# Fitting a minibinder to a Sphingobacterium response regulatory domain

A strand, a neighboring helix and nearby loops form the surface that a 67-residue minibinder covers on its target, a response regulatory domain-containing protein from Sphingobacterium.

Target sequence: MKKTIVVCDDDKEILNAFSLVLENHYTIVISVANSLVLTEVLDTMNADILFLDIHMHARNGDMILRDLKSSAKYDKLPVIMMSGHIDGRRISLECGAEGFLAKPFELTDLENYIRRFVYESES

Starting binder: HKTPEQLAVDAIREEAKEILDIVYEEGGVDMRAFFAEDVSLEDAKENLELLKAFYKQHEELKKELAQ

Backbone model:
């Protein structure tokens, strides 16, 4: 069964990059440009990892992550926060994210998080 | 030449098409990977039901936000 990666970022270039790089026979990438509907996406499908931008127009990722971690349904979902902003790493730690990707990020850093949290967590 | 299974998956893709367009254009959610070229009939059936469930939630959220 394919692993499901959800990416939430209102920057379409980021969303397109995730799809181009990660989608294959073993992974599905679901892209969410509108952070207001992210919870409905997570409720509907079984995400294996979430990549979540901090600074978005509709609802910011730090508020979303705090809600997710307070929910028994999602408190074990790995969340990697993303930001190009200087305080992004600090915010990610304060919210309880499992990791942080500073923009611009390397493909290898992205692949390492997926390997660590999606594939190695099953061993 | 397509097998009966491939034809059934194509029918599911056709049924999903309008909903995929709506959730993408109105909701900013791209679920087209659910019906990728290599999807099995079993998975396509399950993914169609997930897409319909999401569409129902999407419509309910739209009503709440519009007030």
């Amino acid at each position: 069964m394919k692993k499901t990666i959800v990416v939430c970022d209102d920057d379409k270039e980021i969303l397109n990059a995730f799809s181009l790089v990660l989608e294959n026979h073993y992974t599905i990438v679901i892209s969410v440009a509108n952070s207001l509907v992210l919870t409905e996406v997570l409720d509907t499908m079984n995400a294996d990892i979430l990549f979540l931008d901090i600074h978005m127009h509709a609802r910011n990722g730090d508020m979303i992550l705090r809600d997710l971690k307070s929910s028994a349904k999602y408190d074990k979902l790995p969340v990697i926060m993303m930001s190009g902003h200087i305080d992004g790493r600090r915010i990610s730690l304060e919210c309880g994210a499992e990791g942080f990707l500073a923009k611009p990020f390397e493909l290898t850093d992205l692949e390492n998080y997926i390997r660590r949290f999606v594939y190695e967590s099953e061993s | 030449h397509k097998t009966p299974e491939q034809l059934a998956v194509d029918a599911i893709r056709e049924e999903a098409k309008e909903i995929l367009d709506i959730v993408y254009e109105e909701g900013g959610v791209d679920m087209r990977a659910f019906f990728a070229e290599d999807v099995s009939l079993e998975d396509a059936k399950e993914n169609l039901e997930l897409l319909k469930a999401f569409y129902k939630q999407h419509e309910e959220l739209k009503k709440e936000l519009a007030q």

At the start, binder loop residues G28 and D30 form backbone hydrogen bonds with target A33 and S31, while D38 makes a salt bridge with target K2. The binder's second helix lies against the target helix. Below, residues belong to the binder unless marked as the target's.

All structures and outcomes here come from computation, with nothing measured at the bench.

## The target helix and its neighboring strand

Trial 1 makes the swap F54H in the second helix, where phenylalanine rests against target E40, V41 and T44. The modeled complex suggests that binding is about the same as at the start, so F54 stays. Histidine keeps target V41 and T44, though Q57 loses its hydrogen bond to the latter. A smaller, more polar ring apparently suffices.

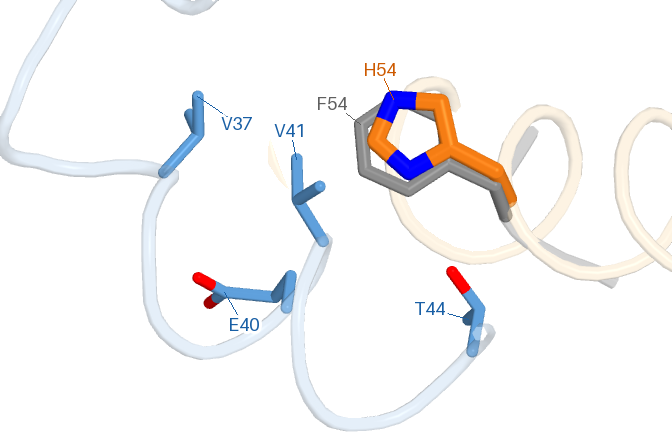
F54H, with the old side chain gray, the new one orange, and target V37, E40, V41 and T44 blue. Here and below, any dashes link polar atoms that lie close in one sampled model; only those that persist from model to model count as bonds in the text.

Trial 2, F34L, changes a loop residue touching target I30 and M45. Introducing it increases predicted affinity, and the variant becomes the running best. Leucine retains only target I30, so the gain may reflect an easier fit for the smaller side chain.

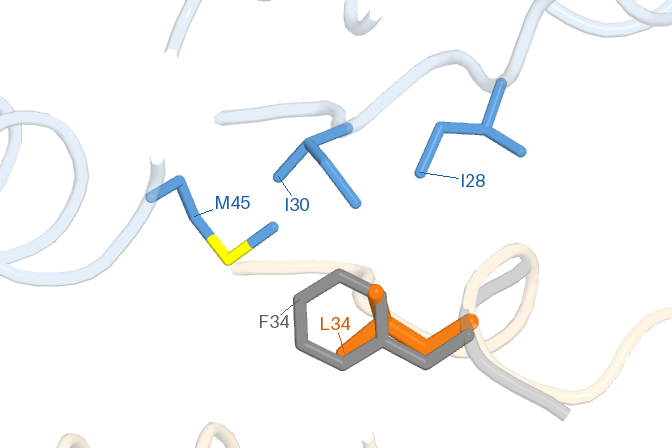
F34L beside target I28, I30 and M45.

Trial 3, F54L, replaces the ring lying against target E40, V41 and T44. The variant shows poorer predicted binding and is dropped. Leucine reaches the same residues, so the contacts do not explain the loss. Since histidine is tolerated, a flat ring may matter more than hydrophobicity.

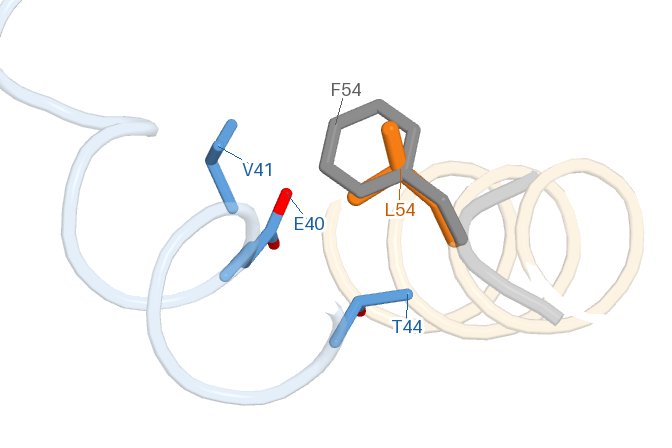
F54L beside target E40, V41 and T44.

Trial 4, L50R, alters a second-helix residue next to target M45. Compared with the running best, it produces tighter predicted binding and is kept. Arginine still meets target M45 and D43 gains target M1, while L34 leaves target I30 and Q57 loses its hydrogen bond. A polar side chain may suit this edge of the site better than leucine.

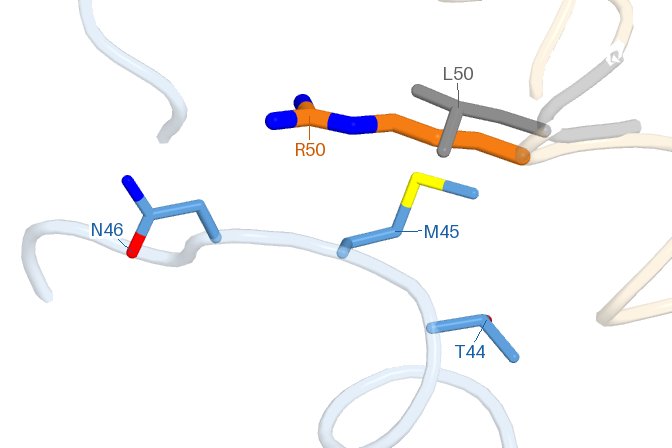
L50R near target T44, M45 and N46.

Trial 5, A53I, enlarges a second-helix residue that only grazes target T44. Modeling suggests essentially no change in binding, so A53 stays. Isoleucine settles against that threonine, and R50 hydrogen-bonds to its backbone. Added contacts need not improve a design.

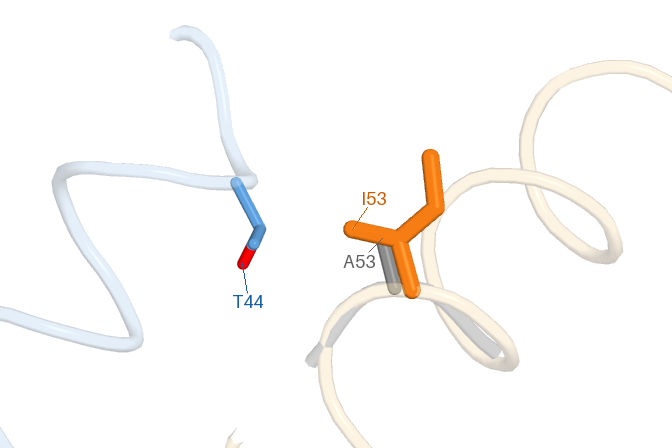
A53I beside target T44.

Trial 6 repeats F54L with R50 present, again replacing the ring against target E40, V41 and T44. The swap decreases predicted affinity and is set aside. Leucine loses target T44, and V29 slips from target V32. The broader ring probably seats the binder better.

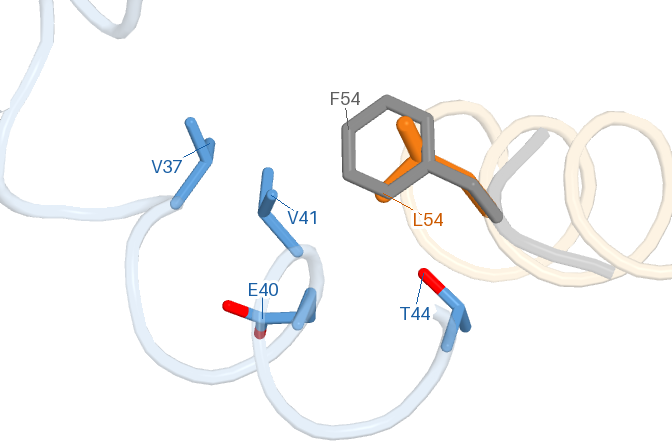
F54L among target V37, E40, V41 and T44.

## The binder loop and its flanking helices

Trial 7, V29G, removes a loop side chain nestled against target V32 and V41. The variant shows far poorer predicted binding, so valine stays. Glycine merely brushes target S31 and V32, and G28 loses its hydrogen bond to target A33. Valine likely both fills the space between strand and helix and steadies the loop.

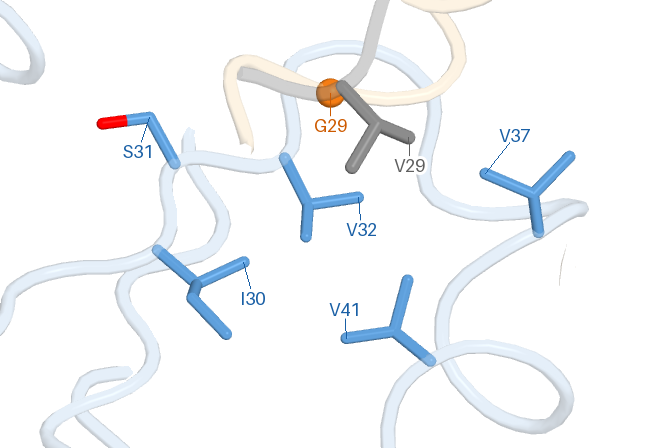
V29G near target S31, V32 and V41.

Trial 8 is K17R/H58F. K17, in the first helix, has no lasting target contact, while H58, in the second, skims target V37. Together the swaps produce much tighter predicted binding, and both are carried forward. R17 still has no stable partner, but F58 presses against target V37. That hydrophobic contact is a plausible cause, although neither swap is tested alone.

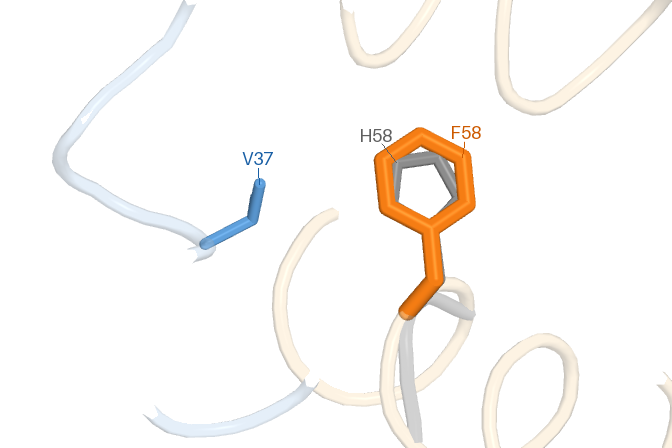
H58F beside target V37.

Trial 9, A33S/L34M, changes loop residues that now touch target I28 and M45, respectively. The model suggests that binding hardly changes, and neither swap is kept. Both contacts persist, while serine adds target E23 and a hydrogen bond to the backbone of target V29. The new bond may only repay the cost of taking polar groups out of water.

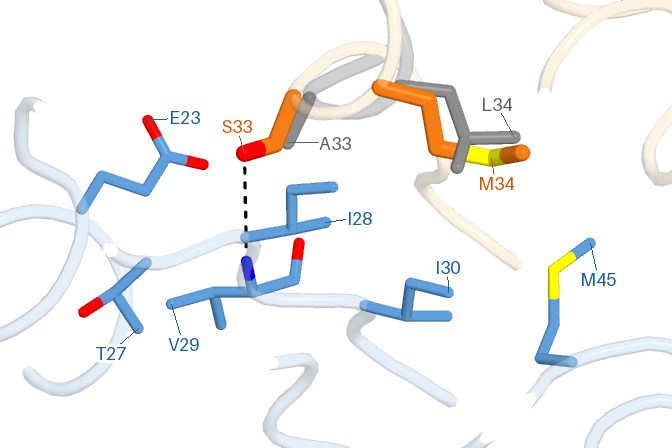
A33S/L34M near target E23, I28, V29 and M45.

Trial 10, G27E, adds a side chain at the end of the first helix, where glycine lightly touches target N34 and V37. Introducing it lowers predicted affinity, so G27 stays. Glutamate hydrogen-bonds to target N34, but V29 loses target V32 and V41, and F58 loses target V37. Making room for it seems to disturb more valuable hydrophobic packing.

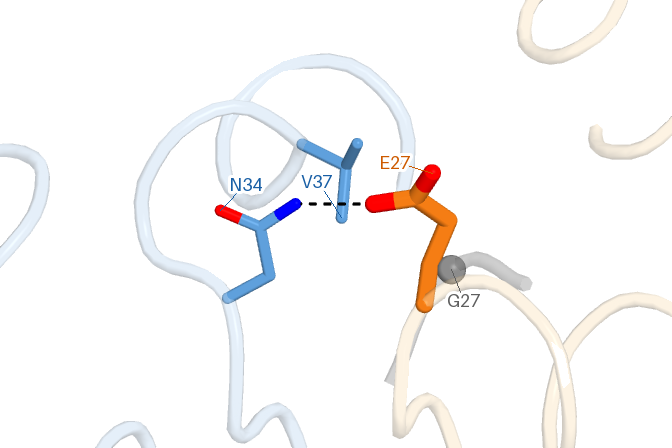
G27E beside target N34 and V37.

## Along the target helix toward M45

Trial 11 is M31F/F54M. Loop residue M31 touches target V41 and M45, while F54 covers target E40, V41 and T44. The variant shows much poorer predicted binding and is discarded. All those contacts survive, F31 and L34 reach target I30, and Q57 regains its hydrogen bond, so the contacts offer no explanation. Added bulk at 31 or the missing ring at 54 could be responsible.

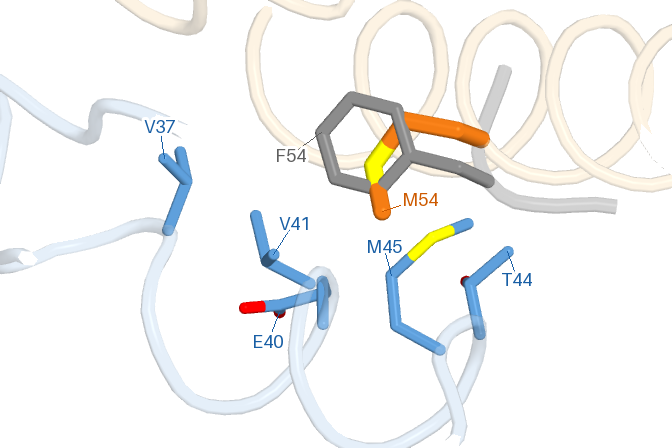
F54M among target V37, E40, V41, T44 and M45.

Trial 12, R50K/F58H, replaces the arginine against target M45 and N46 and the phenylalanine against target V37. The pair produces looser predicted binding than the running best and is dropped. Lysine keeps only target M45, and histidine scarcely reaches target V37. This fits a useful hydrophobic contact at 58, though lysine may share the blame.

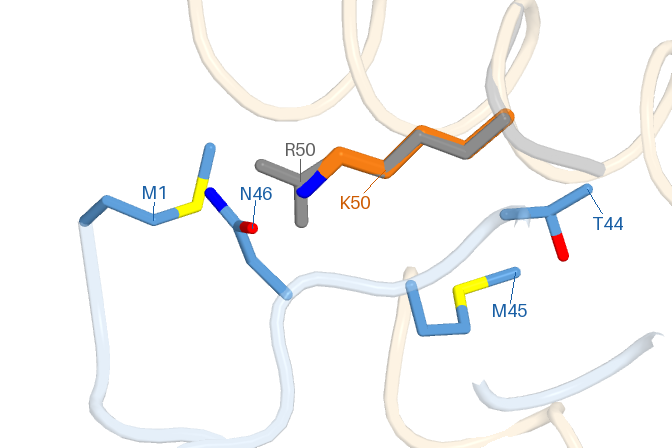
R50K near target M1, T44, M45 and N46.

Trial 13 tries F54L with F58 one helical turn away and the original ring still against target E40, V41 and T44. The modeled complex suggests greatly loosened binding, so F54 remains. Leucine loses target T44, V29 loses target V32, and M31 trades target V41 for target I30, which L34 also reaches. The ring may help position the loop as well as the helix.

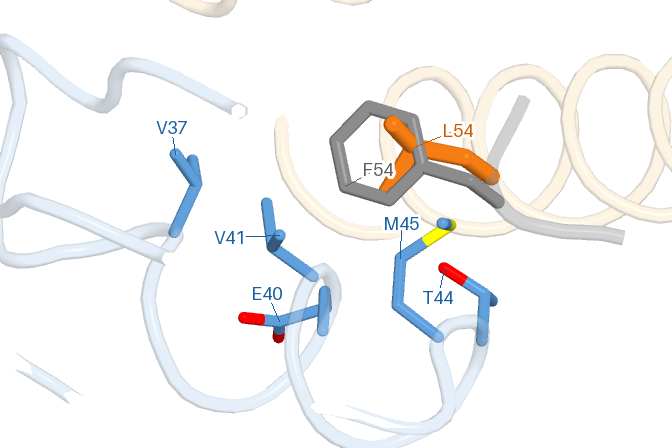
F54L among target V37, E40, V41, T44 and M45.

Trial 14 is E46D/R50H, in the second helix. E46 lies against target M1, and R50 against target M45 and N46. Introducing both leaves predicted affinity about unchanged, and the running best stands. The shorter aspartate only grazes target M1, and histidine keeps just target M45. Arginine's length and charge thus appear dispensable, at least in this pairing.

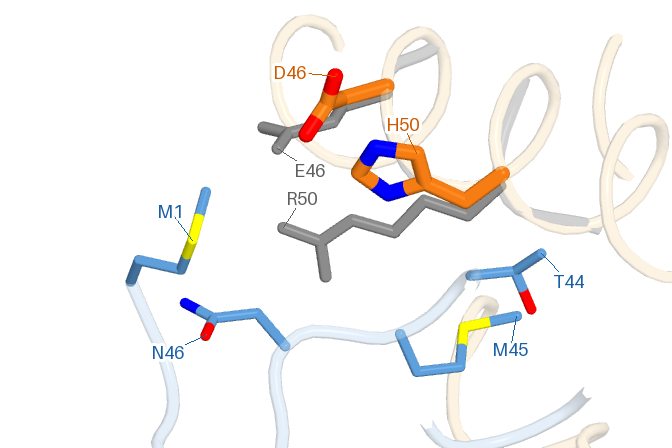
E46D/R50H near target M1, T44, M45 and N46.

## Between target V32 and V41

Trial 15, V29F, puts a ring where valine meets target V32 and V41. The variant shows far poorer predicted binding and is not kept. The binder cannot be placed reliably, so there are no new contacts to interpret. The ring may simply be too large.

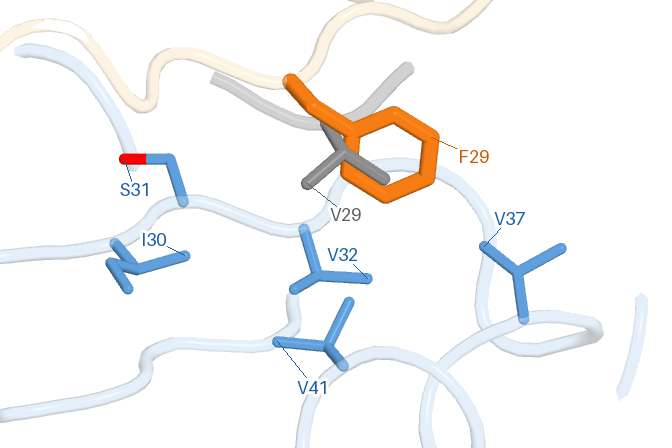
V29F with target I30, S31, V32, V37 and V41.

Trial 16, V29Y, replaces the same valine between target V32 and V41. It produces much looser predicted binding, and valine stays. Tyrosine keeps both partners, adds target N34 and V37, and hydrogen-bonds to the backbone of target N34. M31 and F54 also gain contacts, but F58 loses target V37. Alongside glycine and phenylalanine, this suggests a site suited to valine's compact shape.

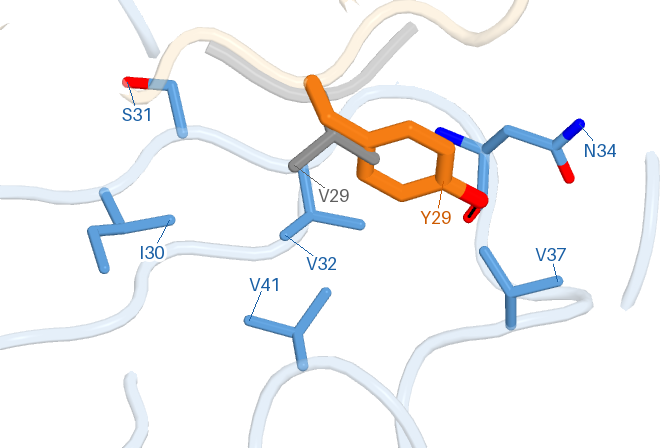
V29Y among target V32, N34, V37 and V41.

## The whole interface

The best design in the series carries K17R/F34L/L50R/H58F and is predicted to bind far better than the start.

Final binder: HKTPEQLAVDAIREEAREILDIVYEEGGVDMRALFAEDVSLEDAKENLERLKAFYKQFEELKKELAQ

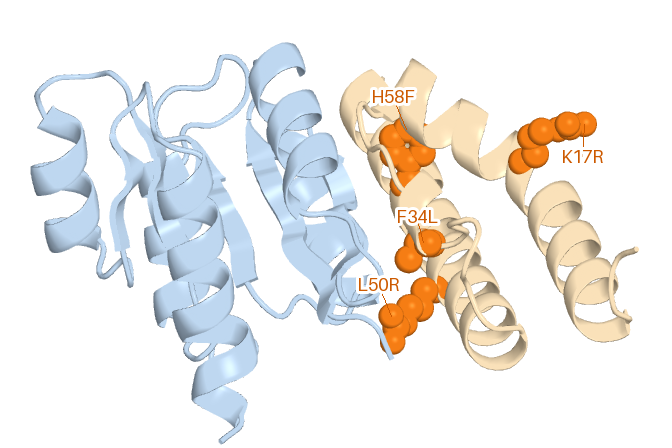
The final complex, with the target pale blue, the binder pale orange, and side chains that differ from the start as orange spheres.

The predictions favor a hydrophobic center: compact V29 against target V32 and V41, an aromatic ring at 54 over target V41 and T44, and probably phenylalanine at 58 against target V37. Around target M45, they favor leucine or possibly methionine over phenylalanine at 34, and a polar residue such as arginine at 50. The backbone bonds from G28 and D30 and the D38 salt bridge persist, though no swap tests them directly.

The predictions argue against removing the side chain at 29 or replacing it with a ring, putting leucine at 54, or adding glutamate at 27. On this surface, they favor preserving the central packing over gaining a hydrogen bond at its expense.